# Antibody replacements against a PWWP domain-containing protein

The antibody Fv covers two helical stretches and the glycine-rich loop between them on a PWWP domain-containing protein from Percomorphaceae. This surface mixes lysines and glutamates with a phenylalanine and a tryptophan. All structures and binding outcomes here come from computational prediction, not measurement.

Target: LQKSSRMPRKAEDRLKAGDLVFAKMKGFPYWPARVCKSEAGYKKRVPVFFFGTHQIGHLPPRNIVPYTGNKLKYGGGTFFKGFAEGMWEIQNSPGVG

Starting design: VH: QVQLQESGPGLVKPSETLSLTCTVSGFSIKFHLWHWVRQAPGKGLEWLGVINERGKTIYNTPFTSRLTISVDTSKNQFSLKLSSVTAADTAVYYCARLDTIPAPHWGQGTLVTVSS VL: EIVLTQSPDFQSVTPKEKVTITCRASQSVSNYLHWYQQKPDQSPKLLIKHASTLVSGIPSRFSGSGSGTDFTLTINSLEAEDAATYYCQQDYSPRYTFGQGTKLEIK

Computed backbone of the complex, before any changes:
């Protein structure tokens, strides 16, 4: 009982504005992004700012993973327009936009 | 500050392989796209190809059979090999990052002459 | 392949006059059209990105316009240092291309 109540929350339960993430939209690879402020919270839809393209998306929390620890898996291997620019921004200027 | 510098032999015999290396300093080569562009004397700029940090490439169509671009992230370098060269391959060769964010960066260029 | 065709190939211009260089793409490149300046024995230098955005540090006499297939670089009140070759370049396609160049000389 105490052990189950102290288990770490899922990533979507711990999302906060300003978090650096990889975010997945249909038809695109996981993309470098920043979690936007939401008055409604993050349980159903998470507003994210996509680095490189500077577009806003609204995604379910299951499509969002932390940037830290996922760069090797998701941080390359594509030629999608704006992706390399986004990877530069998340690494060097994550406050843009 | 970012700097790109081409290095390699300036003279290559016909039918041999042209080989150049671009050394990137002041910036990590990872997670970015890296290009080779050339310019024959008195002629325009010709895009040759691009490589990502995982070694995947896209080549300009006429060069697909002769061109190899490779990357060594541990040395912060990427390289060009162009096989079976002729006098038509005489050019200044540039390495470059052509992203508009943050900004493009070009090497100074190195002249490679193909001559007997 | 997306072919970029510049006009004119060569232009000799009196200082302080307005210069217009055009670039036509064989298919739409949206606003993924950029303008470079190259002086003899130098690397190309980006002037205008995304058709119309002036790059930081580039003099305001340079401007760009257009979208889709038809693009224009304008130099208002030409300066002597603007003698160079100008290239348009597209990155809409993963295979980049350059225009053939426009050489600009000062009378």
């Amino acid at each position: 009982l105490q052990k189950s109540s102290r288990m770490p929350r899922k990533a979507e339960d711990r999302l906060k504005a300003g978090d650096l993430v990889f975010a997945k939209m249909k038809g695109f690879p996981y993309w470098p992004a920043r979690v936007c402020k939401s008055e409604a919270g993050y349980k159903k839809r998470v507003p994210v700012f996509f680095f490189g393209t500077h577009q806003i998306g609204h995604l379910p929390p299951r499509n969002i993973v932390p940037y830290t620890g996922n760069k090797l898996k998701y941080g390359g291997g594509t030629f999608f327009k704006g992706f390399a620019e986004g990877m530069w921004e998340i690494q060097n200027s994550p406050g843009v936009g | 500050q970012v700097q790109l510098q081409e290095s390699g032999p300036g003279l290559v015999k016909p039918s041999e392989t042209l080989s150049l290396t671009c050394t990137v300093s002041g910036f990590s080569i990872k997670f970015h796209l890296w290009h080779w562009v050339r310019q024959a004397p008195g002629k325009g700029l010709e895009w040759l190809g691009v490589i990502n940090e995982r070694g995947k490439t896209i080549y300009n169509t006429p060069f697909t059979s002769r061109l190899t671009i490779s990357v060594d992230t541990s040395k912060n370098q990427f390289s060009l090999k162009l096989s079976s060269v002729t006098a038509a391959d005489t050019a200044v060769y540039y390495c470059a990052r052509l992203d508009t964010i943050p900004a493009p960066h070009w090497g100074q260029g190195t002249l490679v002459t193909v001559s007997s | 392949e997306i072919v970029l065709t510049q006009s004119p190939d060569f232009q000799s211009v009196t200082p302080k006059e307005k210069v217009t260089i055009t670039c036509r793409a064989s298919q739409s490149v949206s606003n993924y059209l950029h303008w470079y300046q190259q002086k003899p024995d130098q690397s190309p230098k980006l002037l205008i990105k995304h058709a119309s955005t002036l790059v930081s540090g580039i003099p305001s006499r340079f401007s760009g316009s257009g979208s889709g297939t038809d693009f224009t670089l304008t130099i208002n009140s030409l300066e002597a240092e603007d003698a160079a070759t100008y290239y348009c370049q597209q990155d809409y396609s993963p295979r980049y291309t350059f225009g053939q160049g426009t050489k600009l000389e000062i009378k």

Antibody residues are marked VH or VL, and unmarked residues belong to the target. Numbering is sequential along each chain. Each round starts from the parent, the best design so far, and is compared with it.

## Round 1: VH phenylalanine 31 to tyrosine, VH glutamate 53 to glutamine

VH Phe31 lies against the target's Lys71 and Gly75, while VH Glu53 touches Gly76 and hydrogen-bonds to the Gly77 backbone. The variant is predicted to bind worse. It has no reliable modelled position on the target, so contacts cannot show which replacement is responsible.

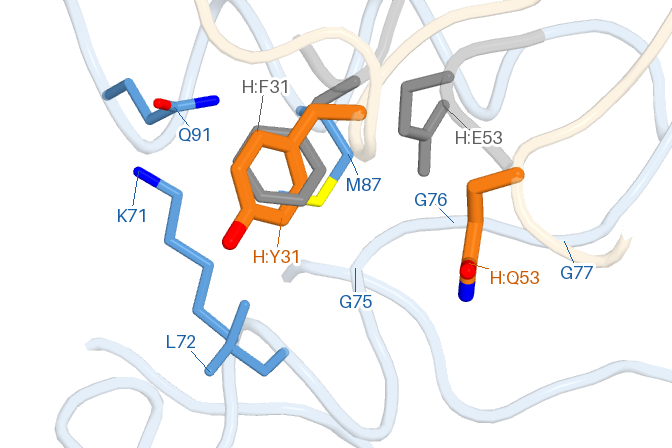
VH phenylalanine 31 to tyrosine and VH glutamate 53 to glutamine near Lys71 and Gly77, with old side chains gray, new ones orange and target residues blue. Dashes in these pictures mark polar contacts in a single prediction; the discussion ignores those that don't recur across predictions.

## Round 2: VH valine 50 to phenylalanine, VH proline 102 to tyrosine

VH Val50 contacts Phe79, and VH Pro102 rests against Trp88. These replacements are expected to reduce affinity. The complex becomes uncertain, perhaps because one or both new rings crowd the target's aromatic side chains.

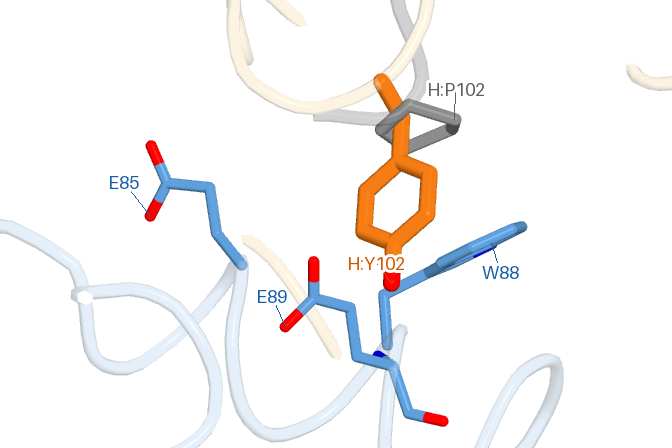
VH proline 102 to tyrosine, laid onto the parent's pose beside Glu85, Trp88 and Glu89.

## Round 3: VH aspartate 99 to glutamine

VH Asp99, in CDR-H3, sits close to another negative charge, Glu85. The replacement is expected to enhance affinity greatly, and the variant becomes the parent. VH Gln99 settles against Ala84 and Glu85. A neutral amide probably relieves the repulsion while staying polar enough for this helix surface.

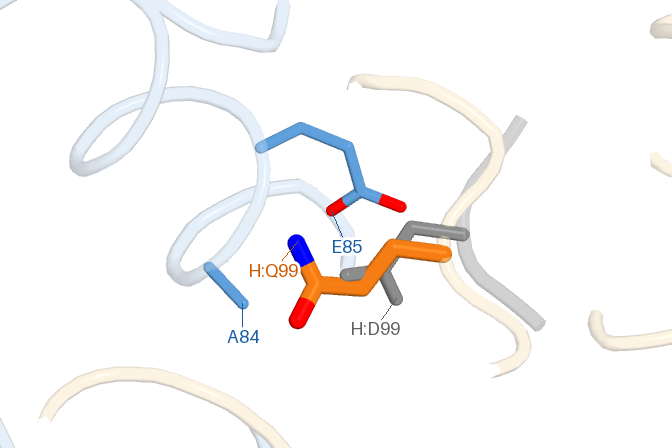
VH aspartate 99 to glutamine beside Ala84 and Glu85.

## Round 4: VH arginine 97 to leucine

VH Arg97, at the base of CDR-H3, has no lasting target contact. Predicted affinity is about the same, and the parent stays. The leucine makes no steady contact either. Elsewhere, VH Phe27 gains Trp88 and VH Phe31 gains Leu72, while VH Ile101 loses Trp88, shifts that may cancel out.

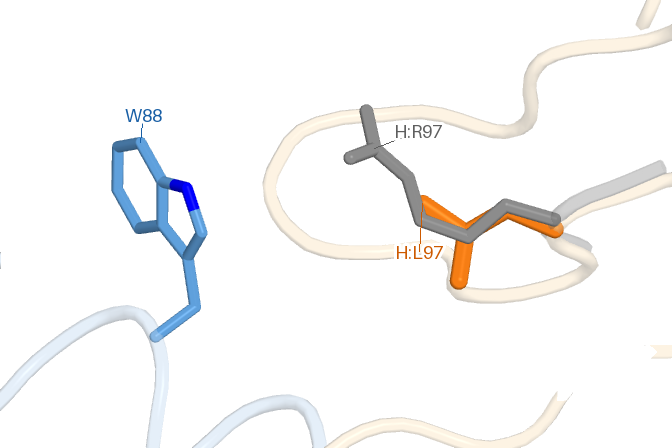
VH arginine 97 to leucine, shown with Trp88.

## Round 5: VL tyrosine 32 to alanine

VL Tyr32, in CDR-L1, leans against Lys81. With alanine, the design is predicted to bind far worse. No dependable complex emerges. An aromatic ring can support a lysine's long side chain, and a methyl group is probably too small to do so.

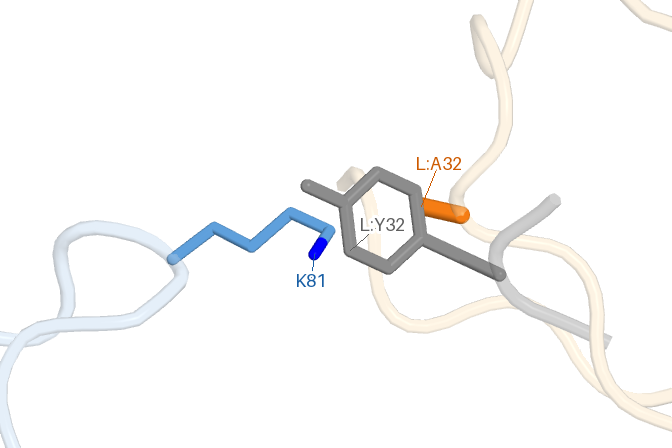
VL tyrosine 32 to alanine beside Lys81.

## Round 6: VH valine 50 to leucine, VL tyrosine 92 to leucine

VH Val50 meets Phe79, and VL Tyr92 in CDR-L3 grazes Lys81. Reduced affinity is expected for this pair. VH Leu50 still reaches Phe79, but VL Leu92 has no steady contact, and VH His32 loses its packing against Trp88. The larger side chain beside Phe79 may shift the fit, though neither replacement is tested alone.

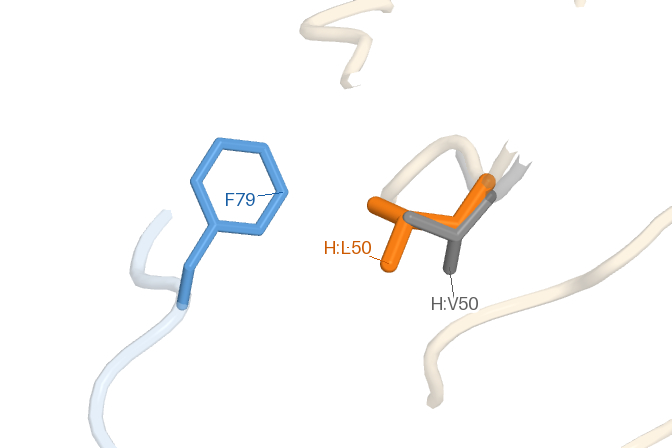
VH valine 50 to leucine beside Phe79.

## Round 7: VH arginine 54 to isoleucine, VH glutamine 99 to aspartate

VH Arg54, in CDR-H2, hydrogen-bonds to the Leu72 and Lys73 backbone and lies across Gly76 and Gly77. VH Gln99 touches Ala84 and Glu85. The variant is predicted to bind far worse and cannot be placed with confidence. Aspartate presumably restores the repulsion relieved in round 3. Isoleucine, whose side chain cannot hydrogen-bond, may add to the loss.

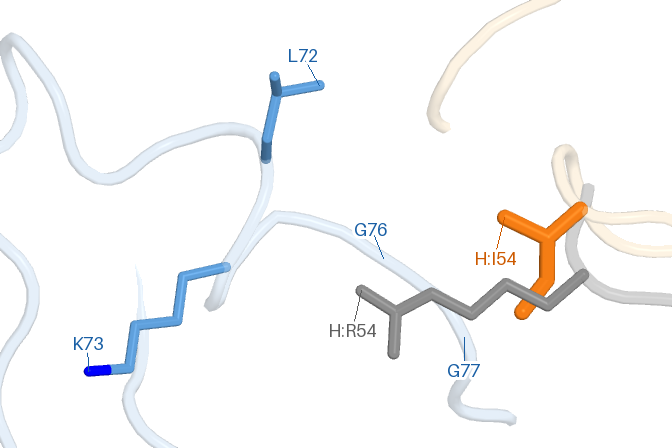
VH arginine 54 to isoleucine near Leu72, Lys73, Gly76 and Gly77.

## Round 8: VH phenylalanine 31 to tyrosine, VH isoleucine 101 to leucine

VH Phe31 contacts Lys71 and Gly75, and VH Ile101 fits among Glu85, Trp88 and Glu89. Together the replacements are expected to reduce affinity sharply. The binding geometry is unresolved. An added hydroxyl or a moved branch could each disturb a close fit, and this is the second predicted loss involving VH Tyr31.

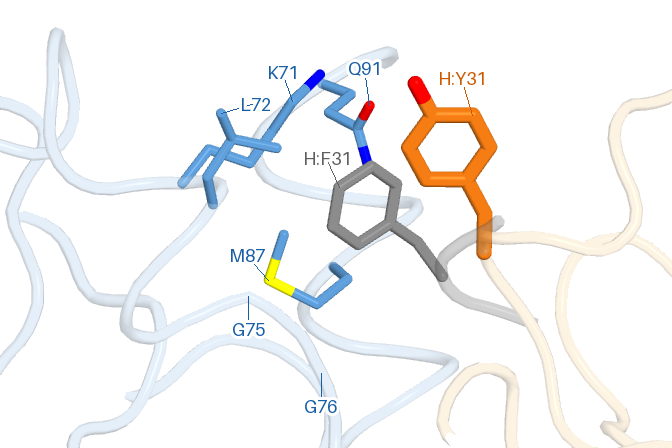
VH phenylalanine 31 to tyrosine near Lys71, Leu72, Gly75 and Met87.

## Round 9: VH lysine 30 to leucine, VL tyrosine 92 to lysine

VH Lys30, in CDR-H1, makes no steady contact, and VL Tyr92 only brushes Lys81. This variant is predicted to bind better, and both replacements carry forward. The new residues engage the target as little as the old ones, and VH His32 loosens from Trp88. The contacts do not explain the gain.

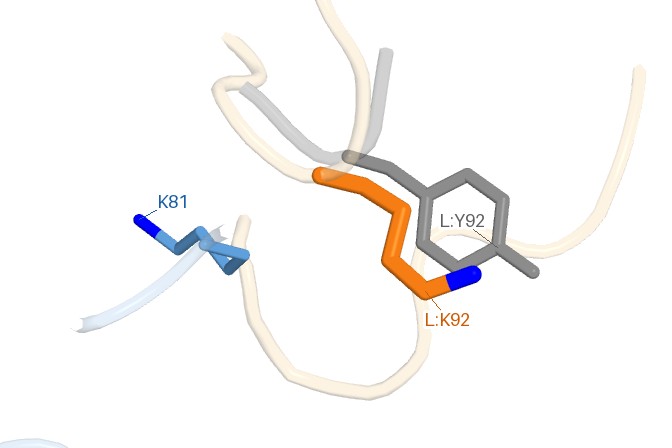
VL tyrosine 92 to lysine beside Lys81.

## Round 10: VH histidine 32 to glutamine, VH asparagine 52 to serine

VH His32 now just skims Trp88, while VH Asn52 rests against Gly77 and Phe79. The pair is expected to enhance affinity and gives a new parent. VH Gln32 hydrogen-bonds to the Ala84 backbone and lies against Trp88, whereas VH Ser52 touches the loop only lightly. VH Phe31 also gains Leu72, and VH Leu33 gains Ala84. The new hydrogen bond is a plausible cause, but the two effects are not separated here.

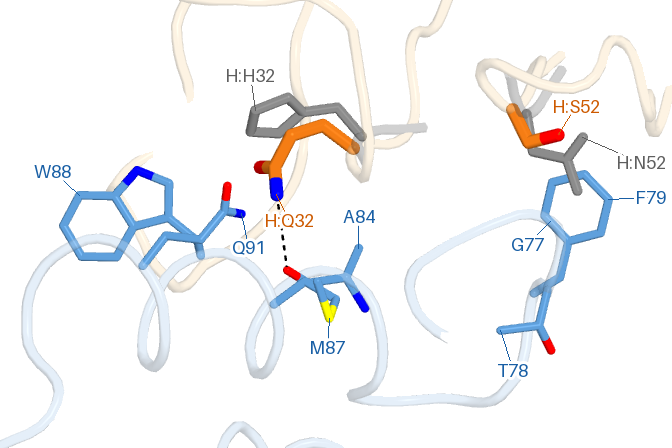
VH histidine 32 to glutamine and VH asparagine 52 to serine near Gly77, Phe79, Ala84 and Trp88.

## Round 11: VH serine 52 to asparagine, VH proline 102 to methionine

VH Ser52 grazes Gly77 and Phe79, and VH Pro102 contacts Trp88. The resulting design is predicted to bind far worse. VH Asn52 meets Phe79 and VH Met102 still reaches Trp88, so the contacts offer little explanation. Proline's rigid ring may be needed to hold CDR-H3 in shape.

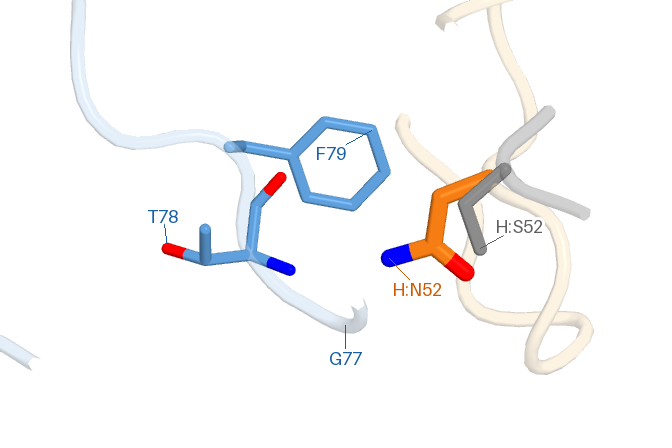
VH serine 52 to asparagine beside Gly77, Thr78 and Phe79.

## Round 12: VH phenylalanine 31 to leucine, VH arginine 54 to asparagine

VH Phe31 nestles among Lys71, Leu72, Gly75 and Met87. VH Arg54 hydrogen-bonds to the Leu72 backbone and covers Gly76 and Gly77. The replacements are expected to reduce affinity. VH Leu31 loses Met87, and VH Asn54 retains only a faint touch on Gly77. Either side chain may be too short for its site.

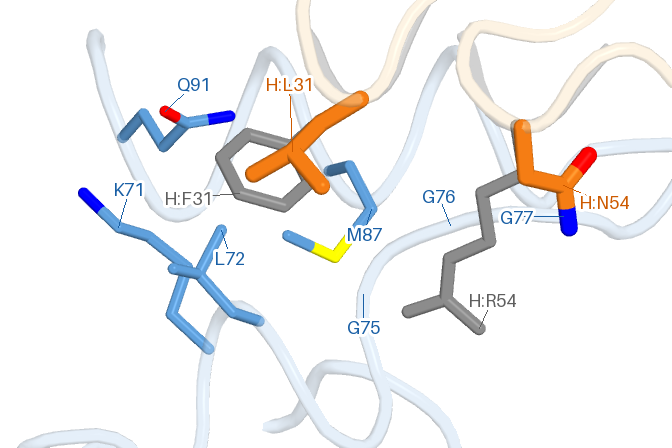
VH phenylalanine 31 to leucine and VH arginine 54 to asparagine near Leu72, Gly77 and Met87.

## Round 13: VH serine 52 to asparagine, VH lysine 56 to arginine

VH Ser52 brushes Gly77 and Phe79, while VH Lys56 lies against both and hydrogen-bonds to the Gly77 backbone. Little change in affinity is expected, so the parent is kept. VH Arg56 preserves the hydrogen bond, and both new residues contact Phe79. Arginine seems to stand in for lysine, and the apparent tolerance of VH Asn52 points to methionine as the likelier problem in round 11.

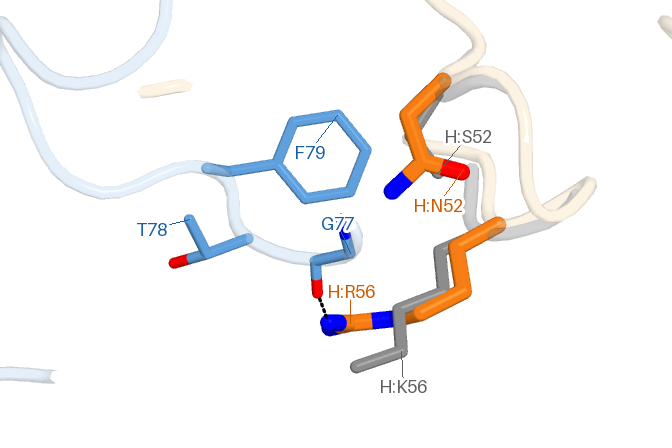
VH serine 52 to asparagine and VH lysine 56 to arginine beside Gly77, Thr78 and Phe79.

## Round 14: VH serine 52 to asparagine, VH arginine 54 to lysine

VH Ser52 skims Gly77 and Phe79, and VH Arg54 reaches across Gly76 and Gly77 to the Leu72 backbone. The variant is predicted to bind about as well as the parent and is not adopted. VH Asn52 contacts Phe79, while VH Lys54 touches Gly77 without the hydrogen bond. A long, positive side chain near the helix end may matter more than that particular bond.

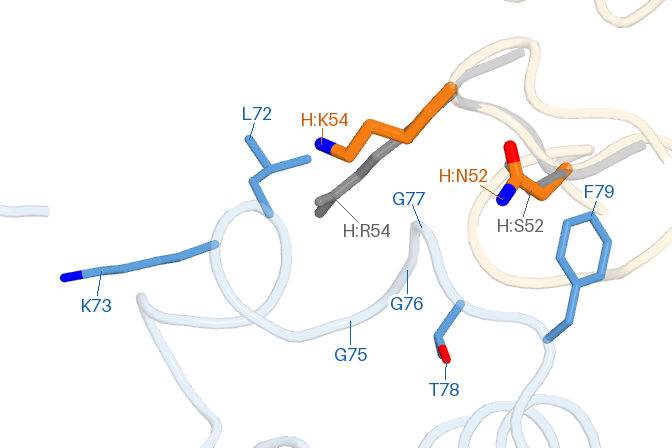
VH serine 52 to asparagine and VH arginine 54 to lysine along Leu72 through Phe79.

## Round 15: VH threonine 57 to isoleucine, VL aspartate 91 to glutamate

VH Thr57 lightly touches Phe79. VL Asp91 forms a salt bridge with Lys81 but also sits near the negative Glu85. Expected affinity holds roughly level, leaving the parent in place. VH Ile57 remains marginal, and VL Glu91 loses the salt bridge while staying near Glu85. A new backbone hydrogen bond between VL Lys92 and Lys81 may compensate.

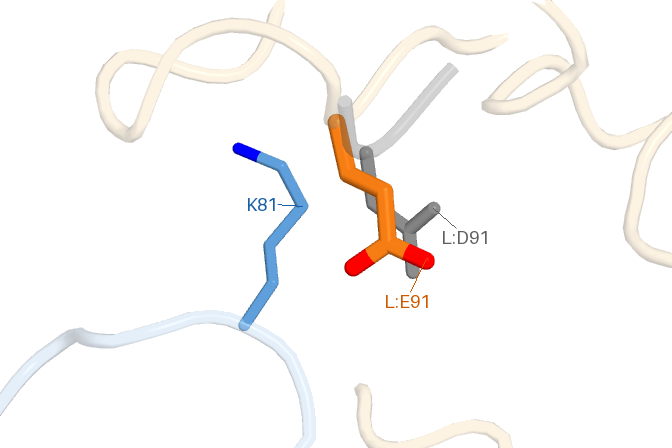
VL aspartate 91 to glutamate beside Lys81.

## Round 16: VH valine 50 to phenylalanine, VH arginine 54 to tyrosine

VH Val50 adjoins Phe79, and VH Arg54 engages Gly76, Gly77 and the Leu72 backbone. A large reduction in affinity is expected. VH Phe50 still meets Phe79, but VH Tyr54 keeps only Gly76. The lost positive charge and loop contacts probably count, and extra bulk beside Phe79 may too.

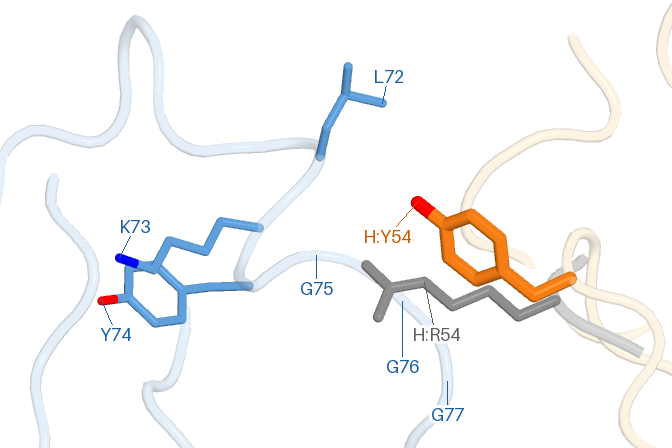
VH arginine 54 to tyrosine along Leu72 through Gly77.

## The best design

The best design is the parent from round 10, predicted to bind far better than the start, with a confidently modelled interface. In VH it carries lysine 30 to leucine, histidine 32 to glutamine, asparagine 52 to serine and aspartate 99 to glutamine. In VL it carries tyrosine 92 to lysine.

Final design: VH: QVQLQESGPGLVKPSETLSLTCTVSGFSILFQLWHWVRQAPGKGLEWLGVISERGKTIYNTPFTSRLTISVDTSKNQFSLKLSSVTAADTAVYYCARLQTIPAPHWGQGTLVTVSS VL: EIVLTQSPDFQSVTPKEKVTITCRASQSVSNYLHWYQQKPDQSPKLLIKHASTLVSGIPSRFSGSGSGTDFTLTINSLEAEDAATYYCQQDKSPRYTFGQGTKLEIK

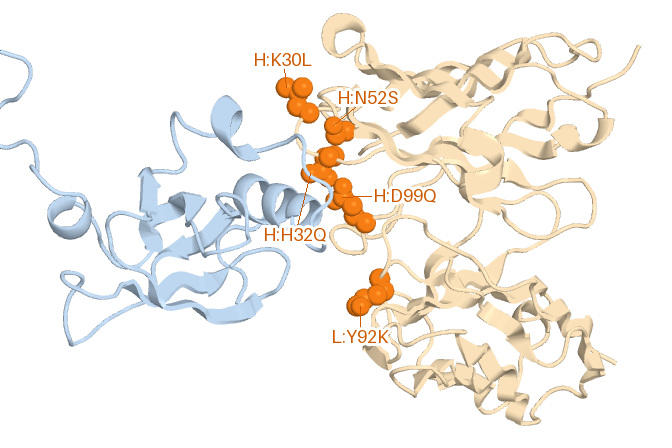
The whole final complex, with the target pale blue, the antibody pale orange and side chains that differ from the start as orange spheres.

## What this target wants from a binder

The predictions most clearly favor neutral VH Gln99 beside Glu85 and aromatic VL Tyr32 against Lys81, each supported by a single replacement.

The other preferences are inferred from paired replacements and modelled contacts. On the helices, the predictions favor a plain aromatic ring at VH Phe31 reaching Met87, a hydrogen-bonding VH Gln32 at the Ala84 backbone, and nonpolar VH Ile101 and VH Pro102 against Trp88. Around Phe79 they favor aliphatic VH Leu33, VH Val50 and VH Ile58. Along the glycine-rich loop they favor long, positive side chains at VH 54 and VH 56, where lysine and arginine both appear acceptable. VL Asp91 pairs with Lys81, though that salt bridge seems replaceable.

The predictions argue against an acid at VH 99 and against removing the ring at VL 32. Less certainly, they disfavor tyrosine or leucine at VH 31, more bulk at VH 50, an uncharged residue at VH 54, leucine at VH 101 and loss of the proline at VH 102.